An antibody Fv on an Ead/Ea22-like protein: which side chains suit the surface

Which part of the target does this antibody cover? It covers a mixed surface of strands, loops and a helix, where basic side chains lie close to exposed aromatic ones and a small acidic patch. The target is an Ead/Ea22-like family protein from Grisebachstrassevirus, and the sequence shown may be only one domain of it. All structures and binding outcomes here are computed, not measured in a laboratory.

Target sequence: MTEEELEKIRKVAASAAKGPWKVGRDKWGNLIVYSPSIRNGMNNGGEIAELEFTTTQVDDANFIANARQDIPKLLDEIERLNSIIRELK

Starting antibody, heavy and light variable domains: VH: EVQLVQSGPEVKKPGASIKVSCRASGYTFTRYLITWVRQAPGQGLEWMGWIYAKNDLTNSAQKFQGRVTMTTDTSTSTAYMEVRSLRSDDTAVYYCARRPVRSSVEPKEEYWGQGTLVTVSS VL: DIVMTQSPLSLPVTLGQPASISCRSSRGDPDTDDDTYVNWFQQRPGQSPRRLIHNTVYRDSGVPDRFSGSGSRTDFTLKISRVEAEDVGVYYCMQLLYLTYTFGQGTKVEIK

The predicted pose of the binder on its target:
């Protein structure tokens, strides 16, 4: 993966709503991914995405929410490994 | 304006099947779940399952998996719930109800059918 | 498996007096770090159920303001500030979890 591709991914992550993201419900009980920093009240506010009724609904929600935290971690690990490779020549 | 009209009462023998219909009107059928709830005489409400008319996705309570089938006919805006291998403890009033599937779907009100009494007697 | 436990199961009340119904869930909502999603339903004698409260605290359209809901995590309460004759019936709490619904046993409210 090129340095340009990594920087594009990092920029997309930095531009998205502040993490962490979590799985929750909206005011009507629909499953959502939300940002706790903009949540305001009981099952209200901060909605990032609303999930469709599918057999994978919960797994999809968890994947989306965790990606907000996991992608920056993976990018940091890639940079760490690339630094090691550079040091080995 | 929103109506859920269910099929009439039925008497069945143990081992038979029953198919209850729930005809919907006054709203966009494919934008709502239809849930099925039953109530044995003198007892509380028991959730059986739901069907999403848009994609025919269903989910049912574990107790009913294997002998309950839920279907829809979108051309008539009608939901169906079938219980096979009826037992005397399946005697109940069976209700359909609708629920929106998205925060943007209106109206939000939960409407219920009038109920269908199914009596299973030997 | 979630169990919703209501108390009391029978609630005789005097007209004009307050009534309170409790509901306890055997566990919170494992899908979220937020509060459990709970609705309250009323079933008048001979009628289909009717939703009164959604998301613990929000009255549905057309529900009188004498009905209020409260609670968090596993403990929920429905209150009627001043019971009227039309409030006779059975009241159910319900928890939505994942793709499933679980009702409490019901609380029968009657005028003494």
């Amino acid at each position: 993966m090129t340095e340009e591709e990594l920087e594009k991914i990092r920029k997309v992550a930095a531009s998205a709503a502040k993490g962490p993201w979590k799985v929750g419900r909206d005011k009507w009980g629909n499953l959502i991914v939300y940002s706790p920093s903009i949540r305001n009240g009981m099952n209200n506010g901060g909605e990032i995405a609303e999930l469709e009724f599918t057999t994978t609904q919960v797994d999809d929600a968890n994947f989306i929410a965790n990606a907000r935290q996991d992608i920056p971690k993976l990018l940091d690990e890639i940079e760490r490994l690339n630094s090691i490779i550079r040091e080995l020549k | 304006e929103v109506q859920l009209v269910q099929s009439g009462p039925e008497v069945k023998k143990p081992g038979a099947s029953i198919k209850v219909s729930c005809r919907a009107s006054g709203y966009t059928f494919t934008r709502y779940l239809i849930t099925w709830v039953r109530q044995a005489p003198g007892q509380g409400l028991e959730w059986m399952g739901w069907i999403y008319a848009k994609n025919d996705l269903t989910n049912s309570a574990q107790k009913f998996q294997g002998r309950v089938t839920m279907t829809t006919d979108t051309s008539t805006s009608t939901a169906y719930m079938e219980v096979r291998s009826l037992r005397s403890d399946d005697t109940a009033v069976y209700y359909c109800a609708r629920r929106p599937v998205r925060s943007s779907v209106e109206p939000k009100e939960e409407y219920w059918g009038q109920g269908t009494l199914v009596t299973v007697s030997s | 498996d979630i169990v919703m436990t209501q108390s009391p199961l029978s609630l005789p009340v005097t007209l004009g007096q307050p009534a309170s119904i409790s509901c306890r869930s055997s566990r919170g909502d494992p899908d979220t770090d937020d509060d459990t999603y709970v609705n309250w339903f009323q079933q008048r004698p001979g009628q289909s159920p009717r939703r009164l409260i959604h998301n613990t605290v929000y009255r549905d359209s057309g529900v009188p303001d004498r009905f209020s809901g409260s609670g968090s995590r596993t403990d929920f309460t429905l209150k009627i500030s001043r019971v009227e004759a039309e409030d006779v019936g059975v009241y159910y709490c319900m928890q939505l979890l994942y793709l499933t619904y679980t009702f409490g046993q019901g609380t029968k409210v009657e005028i003494k």

How does the starting design sit there? Residues are numbered sequentially along each chain. Heavy L33, W50, Y52, L57 and V101 gather around target F53, while heavy R102 and S103 meet the acidic target residues E50 and E52. The light chain lies over the basic stretch from target K22 to G29, with light Y37 at its centre, and reaches target M42 and N43 through its second CDR loop. This design is the first reference, and each variant below is compared with the reference of the moment.

Could heavy S103N/light Y37H boost binding to the target? Heavy S103, in CDR-H3, hydrogen-bonds to target E50 through both its backbone and its side chain. Light Y37, in CDR-L1, lies against target R25, K27, W28 and G29, and its side chain hydrogen-bonds to the backbone of the last three.

No, the variant is predicted to bind less well, so the reference stays. Neither new side chain is placed with confidence. Histidine is smaller than tyrosine and probably cannot cover as much of this surface, though the pair does not show which substitution matters more.

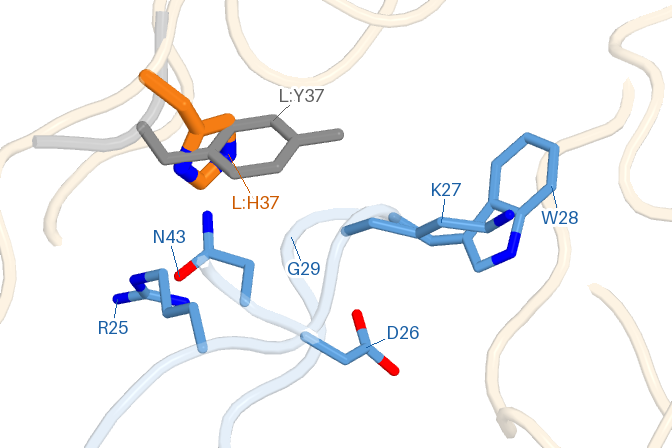
Light Y37H beside target R25, D26, K27, W28, G29 and N43, with the old side chain in gray, the new one in orange and the target's residues in blue. Dashes in these pictures mark polar contacts in a single prediction; the description keeps to bonds found in a majority of the models.

Consider heavy V101Q/light L96D. Does it raise, lower or preserve binding? Heavy V101, in CDR-H3, rests on target F53. Light L96, in CDR-L3, rests on target R25 and G29.

It lowers predicted binding, and the reference is unchanged. The positions of both new side chains are uncertain. Each substitution swaps a greasy side chain for a polar or charged one, which likely costs hydrophobic contact. An acid near target R25 might look attractive, but it does not rescue this pair.

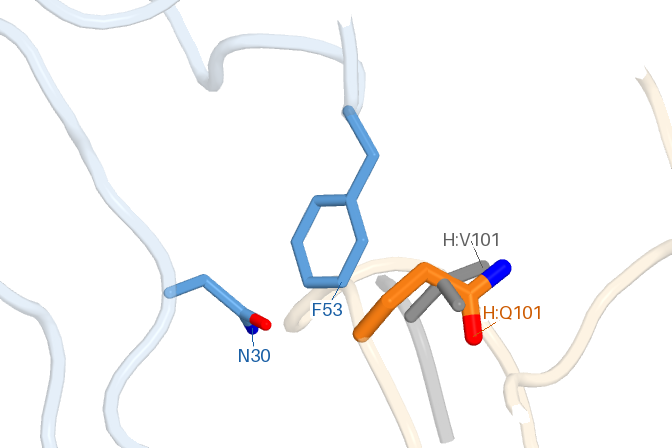
Heavy V101Q, with target N30 and F53.

Tighter or looser binding after heavy N55Y/heavy K108I? Heavy N55, in CDR-H2, hydrogen-bonds through its side chain to the backbone of target F53. Heavy K108, in CDR-H3, lies along target W28.

Looser, by prediction, and the reference stays in place. No reliable position emerges for either replacement. Tyrosine is much bulkier than asparagine and isoleucine lacks lysine's charge, so either change could plausibly disturb its site.

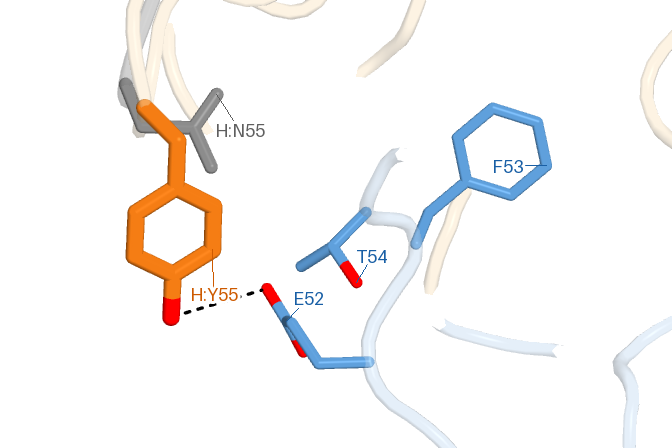
Heavy N55Y, with target E52, F53 and T54.

Label the light D35E/light N55R variant as gain, loss or neutral. Light D35, in CDR-L1, touches target M42. Light N55, in CDR-L2, packs against target K27 and N43 and hydrogen-bonds to N43 and to the backbone of M42.

It is a predicted loss, and the reference does not change. Neither new side chain settles into a trusted position. Arginine gives up the compact amide of asparagine, a likely handicap here, but the two substitutions are not separated.

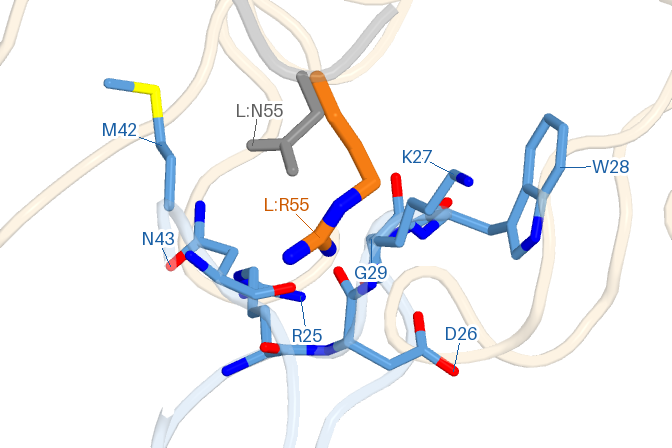
Light N55R, laid onto the earlier design's pose, with target R25, D26, K27, W28, G29, M42 and N43.

Is binding preserved, improved or reduced following light T32Y/light L96A? Light T32, in CDR-L1, only grazes target V23 and G24. Light L96 is again the leucine resting on target R25 and G29.

Predicted binding is reduced, so the same reference continues. The new contacts cannot be read with confidence. Alanine keeps the nonpolar character of leucine but little of its bulk, which suggests that size matters at light 96. The added tyrosine may contribute too.

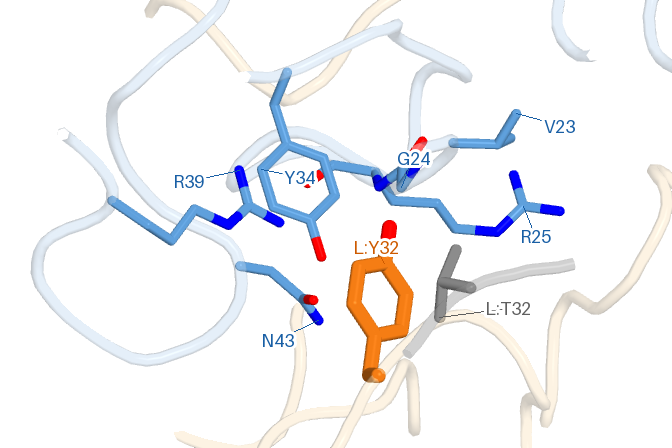
Light T32Y, laid onto the earlier design's pose, with target V23, G24, R25, Y34, R39 and N43.

Could heavy K108L/light Y37E strengthen the interface? Heavy K108 lies along target W28, and light Y37 holds its broad contact with target R25, K27, W28 and G29.

No, it likely weakens binding, and the reference is kept. Both replacements are poorly resolved. Glutamate brings a charge opposite to those of target R25 and K27, yet it lacks the aromatic ring of tyrosine, and charge alone probably does not compensate.

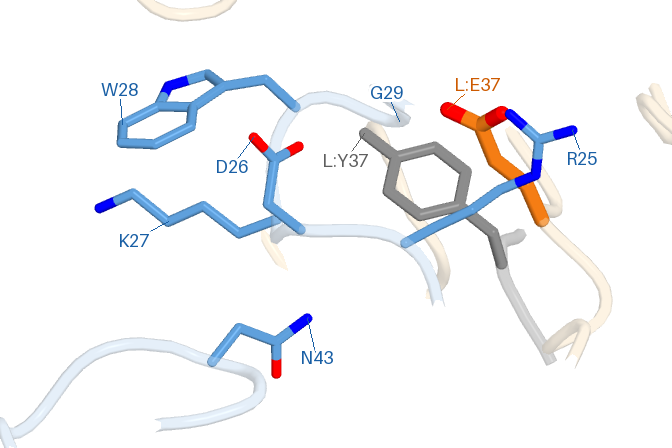
Light Y37E, with target R25, D26, K27, W28, G29 and N43.

Consider heavy R102S/light D31Y. Does it raise, lower or preserve binding? Heavy R102, in CDR-H3, packs on target E50 and forms a salt bridge with target E52. Light D31, in CDR-L1, has only a marginal contact with target V23.

It raises predicted binding, and this variant becomes the reference. Heavy S102 makes only slight contact with target N30 and E50, while the backbone of light Y31 hydrogen-bonds to target N62. Light D33 gains hydrogen bonds to the backbone of target V23, and light D34 now packs on G24. Some heavy-chain hydrogen bonds disappear, including one from Y52 to target E52. The light-chain gains may outweigh these losses, but the share of each substitution is unknown.

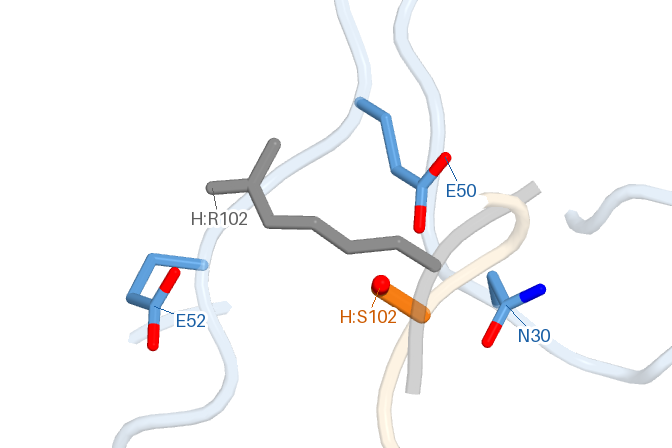
Heavy R102S, with target N30, E50 and E52.

Tighter or looser binding after heavy S102G/light N55E? Heavy S102 has its slight contact with target N30 and E50. In this reference light N55 packs on target K27 and hydrogen-bonds to N43.

Much looser, according to the prediction, and the reference is retained. Neither new side chain has a dependable position. Like arginine before it, glutamate is larger than asparagine and lacks its amide, which may be what this site misses. The loss cannot be assigned to one substitution.

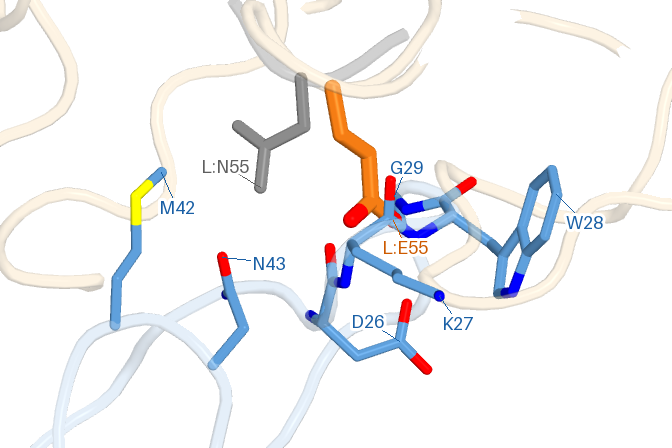
Light N55E, laid onto the earlier design's pose, with target D26, K27, W28, G29, M42 and N43.

Label the light D33P/light Y58T variant as gain, loss or neutral. Light D33, in CDR-L1, packs on target K22 and hydrogen-bonds to the backbone of V23 through both its own backbone and its side chain. Light Y58, in CDR-L2, packs on target K27 and hydrogen-bonds to N43.

It is a large predicted loss, and the reference stands. The replacements have no clear placement. Proline has neither the acidic group nor a backbone NH, and threonine is far smaller than tyrosine, so both sites plausibly suffer.

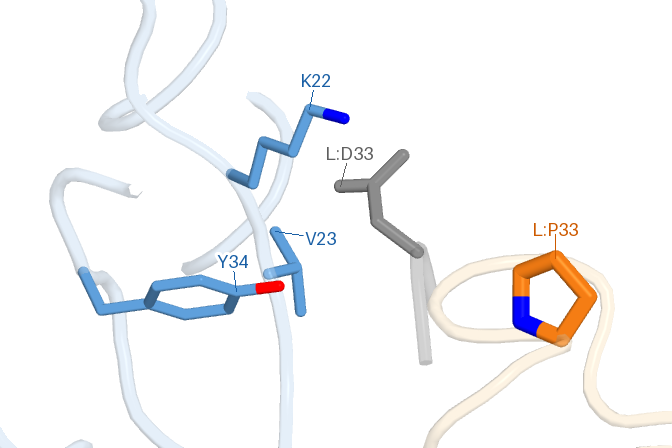
Light D33P, laid onto the earlier design's pose, with target K22, V23 and Y34.

Is binding preserved, improved or reduced following light D35E/light T56I? In this reference neither light D35, in CDR-L1, nor light T56, in CDR-L2, keeps a steady contact with the target.

Predicted binding is improved, and the variant becomes the reference. Light E35 now packs on target Y34 and hydrogen-bonds to it, perhaps because glutamate is longer than aspartate. Light I56 still has no steady contact. Nearby, light D33 trades its hydrogen bonds with target V23 for a salt bridge with K22, and light Y31 loses its bond to N62. The contacts point towards light 35, without proving that it deserves the credit.

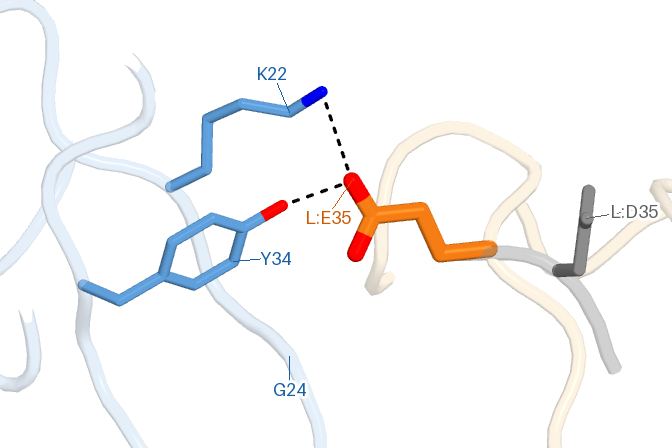
Light D35E, with target K22, G24 and Y34.

Could light Y37D/light L99R boost binding? Light Y37 still spans target R25, K27, W28 and G29. Light L99, in CDR-L3, packs on target T55 and Q57.

No, predicted binding falls sharply, and the reference is unchanged. Neither new side chain can be placed securely. Aspartate is small and has no ring, so it likely leaves much of the tyrosine's surface uncovered. Arginine at light 99 may add to the damage.

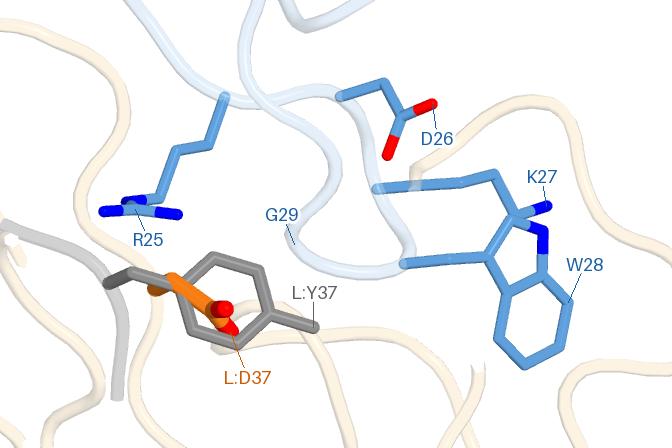
Light Y37D, laid onto the earlier design's pose, with target R25, D26, K27, W28 and G29.

Consider heavy S102A/heavy K108S. Does it raise, lower or preserve binding? Heavy S102 has only its slight contact with target N30 and E50, whereas heavy K108 packs on target W28.

It lowers predicted binding by a wide margin, so the reference remains. The new contacts are unclear. Serine is much shorter than lysine and uncharged, so lost contact with target W28 is a reasonable suspicion, though not an isolated cause.

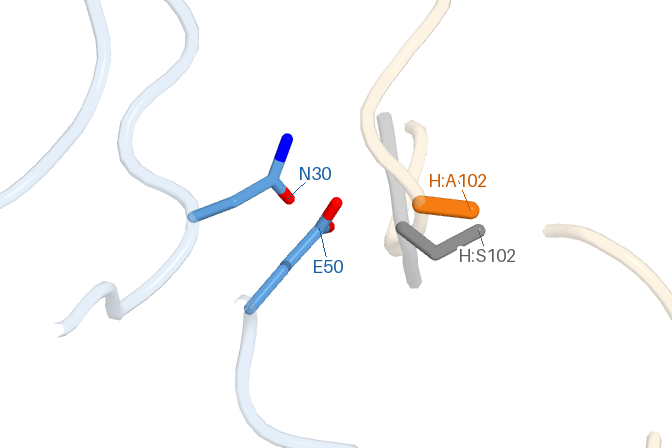
Heavy S102A, with target N30 and E50.

Tighter or looser binding after heavy D56G/light T100S? Heavy D56, in CDR-H2, and light T100, in CDR-L3, both lack a steady contact with the target.

Tighter, by prediction, and the variant becomes the reference. Yet heavy G56 and light S100 make no steady contact either, and the contacts do not explain the gain.

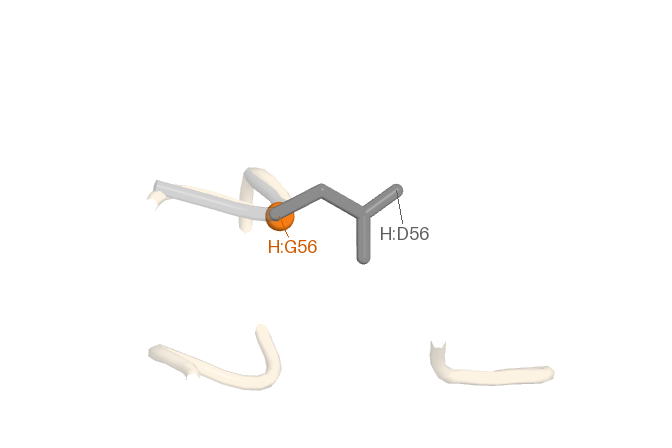
Heavy D56G, with no target residue close enough to be drawn.

Label the heavy T58N/heavy E110D variant as gain, loss or neutral. Heavy T58, in CDR-H2, lightly brushes target T55. Heavy E110, in CDR-H3, has no steady target contact.

It is a predicted gain, and the variant becomes the reference. Both positions keep the same contact status as before. The visible change is elsewhere: the side chain of heavy R99 now hydrogen-bonds to the backbone of target W28. How the substitutions lead to that is not clear.

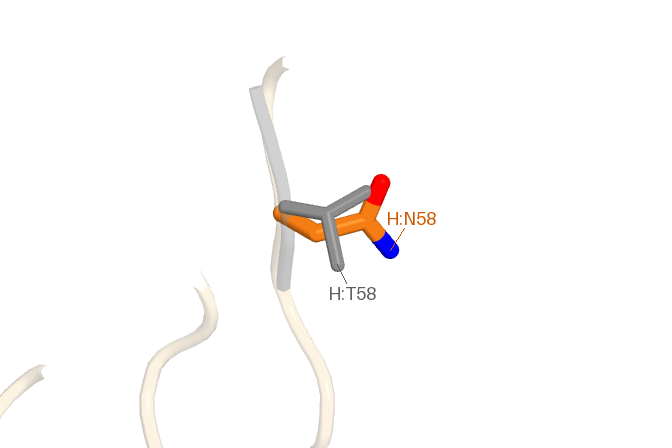
Heavy T58N, with no target residue close enough to be drawn.

Is binding preserved, improved or reduced following heavy P100G/light E35L? Heavy P100, in CDR-H3, is at the edge of contact with target N30. Light E35 forms a salt bridge with target K22 and hydrogen-bonds to Y34.

Predicted binding is greatly reduced, and the reference stays. Light L35 still packs on target Y34, but leucine cannot replace the charge that pairs with K22, a likely part of the loss. Heavy G100 touches N30 as faintly as before. Heavy R99 loses its bond to W28 and sits near the like-charged target R25, while light N55 and Y58 lose their bonds to N43. New contacts from heavy V101 to F53 and from the backbone of heavy S102 to N30 do not make up for this.

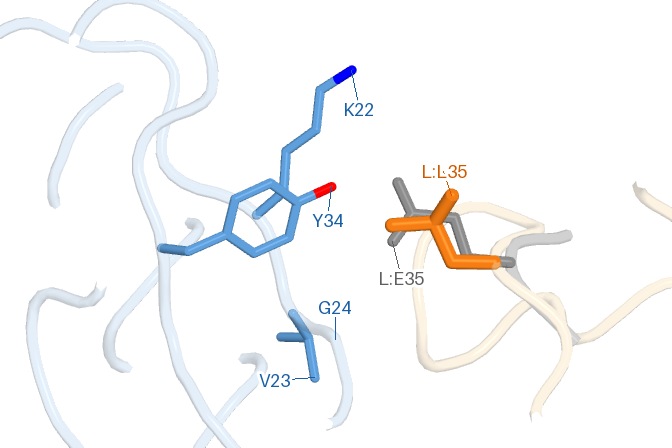
Light E35L, with target K22, V23, G24 and Y34.

Which design is the best overall? It is the variant that adds heavy T58N/heavy E110D to the earlier gains. It carries heavy R102S, D56G, T58N and E110D with light D31Y, D35E, T56I and T100S. It is predicted to bind far better than the starting design, through an interface modelled with moderate confidence.

Final design: VH: EVQLVQSGPEVKKPGASIKVSCRASGYTFTRYLITWVRQAPGQGLEWMGWIYAKNGLNNSAQKFQGRVTMTTDTSTSTAYMEVRSLRSDDTAVYYCARRPVSSSVEPKEDYWGQGTLVTVSS VL: DIVMTQSPLSLPVTLGQPASISCRSSRGDPYTDDETYVNWFQQRPGQSPRRLIHNIVYRDSGVPDRFSGSGSRTDFTLKISRVEAEDVGVYYCMQLLYLSYTFGQGTKVEIK

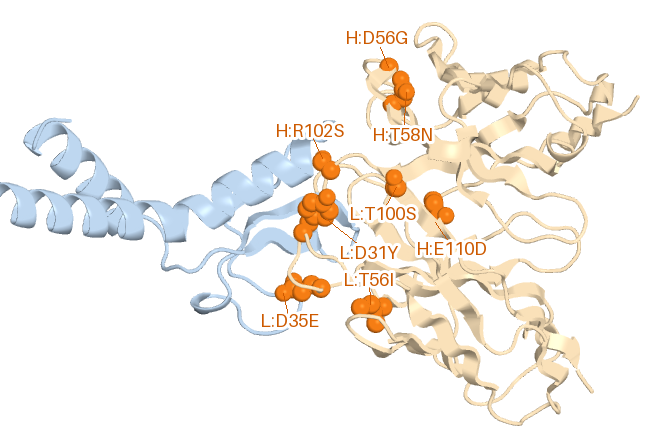
The whole final complex, with the target in pale blue, the binder in pale orange and the side chains that differ from the start as orange spheres.

What does this target want from a binder? The predictions favor a broad aromatic side chain at light 37, over target R25 to G29: histidine, glutamate and aspartate all appear in weaker variants. They favor acids at light 33 and 35, facing target K22, with glutamate at 35 also reaching Y34. They favor a compact amide at light 55 near K27 and N43, tyrosine at light 58, and bulky nonpolar side chains at light 96 and 99.

On the heavy chain, they favor keeping lysine at 108 against target W28, since isoleucine, leucine and serine all coincide with losses, and serine at 103 by E50. Heavy L33 and W50 still cover target F53 in the final model, but no substitution tests them. At heavy 102, serine does better than its arginine, glycine and alanine alternatives, though its own contact is slight.

What is best avoided? Shrinking the central tyrosine, putting proline at light 33, and trusting opposite charge alone to replace lost shape. Every variant changes two residues at once, so these are leanings, not isolated effects. Some predicted gains also come from positions with little or no target contact, which the modelled interface leaves unexplained.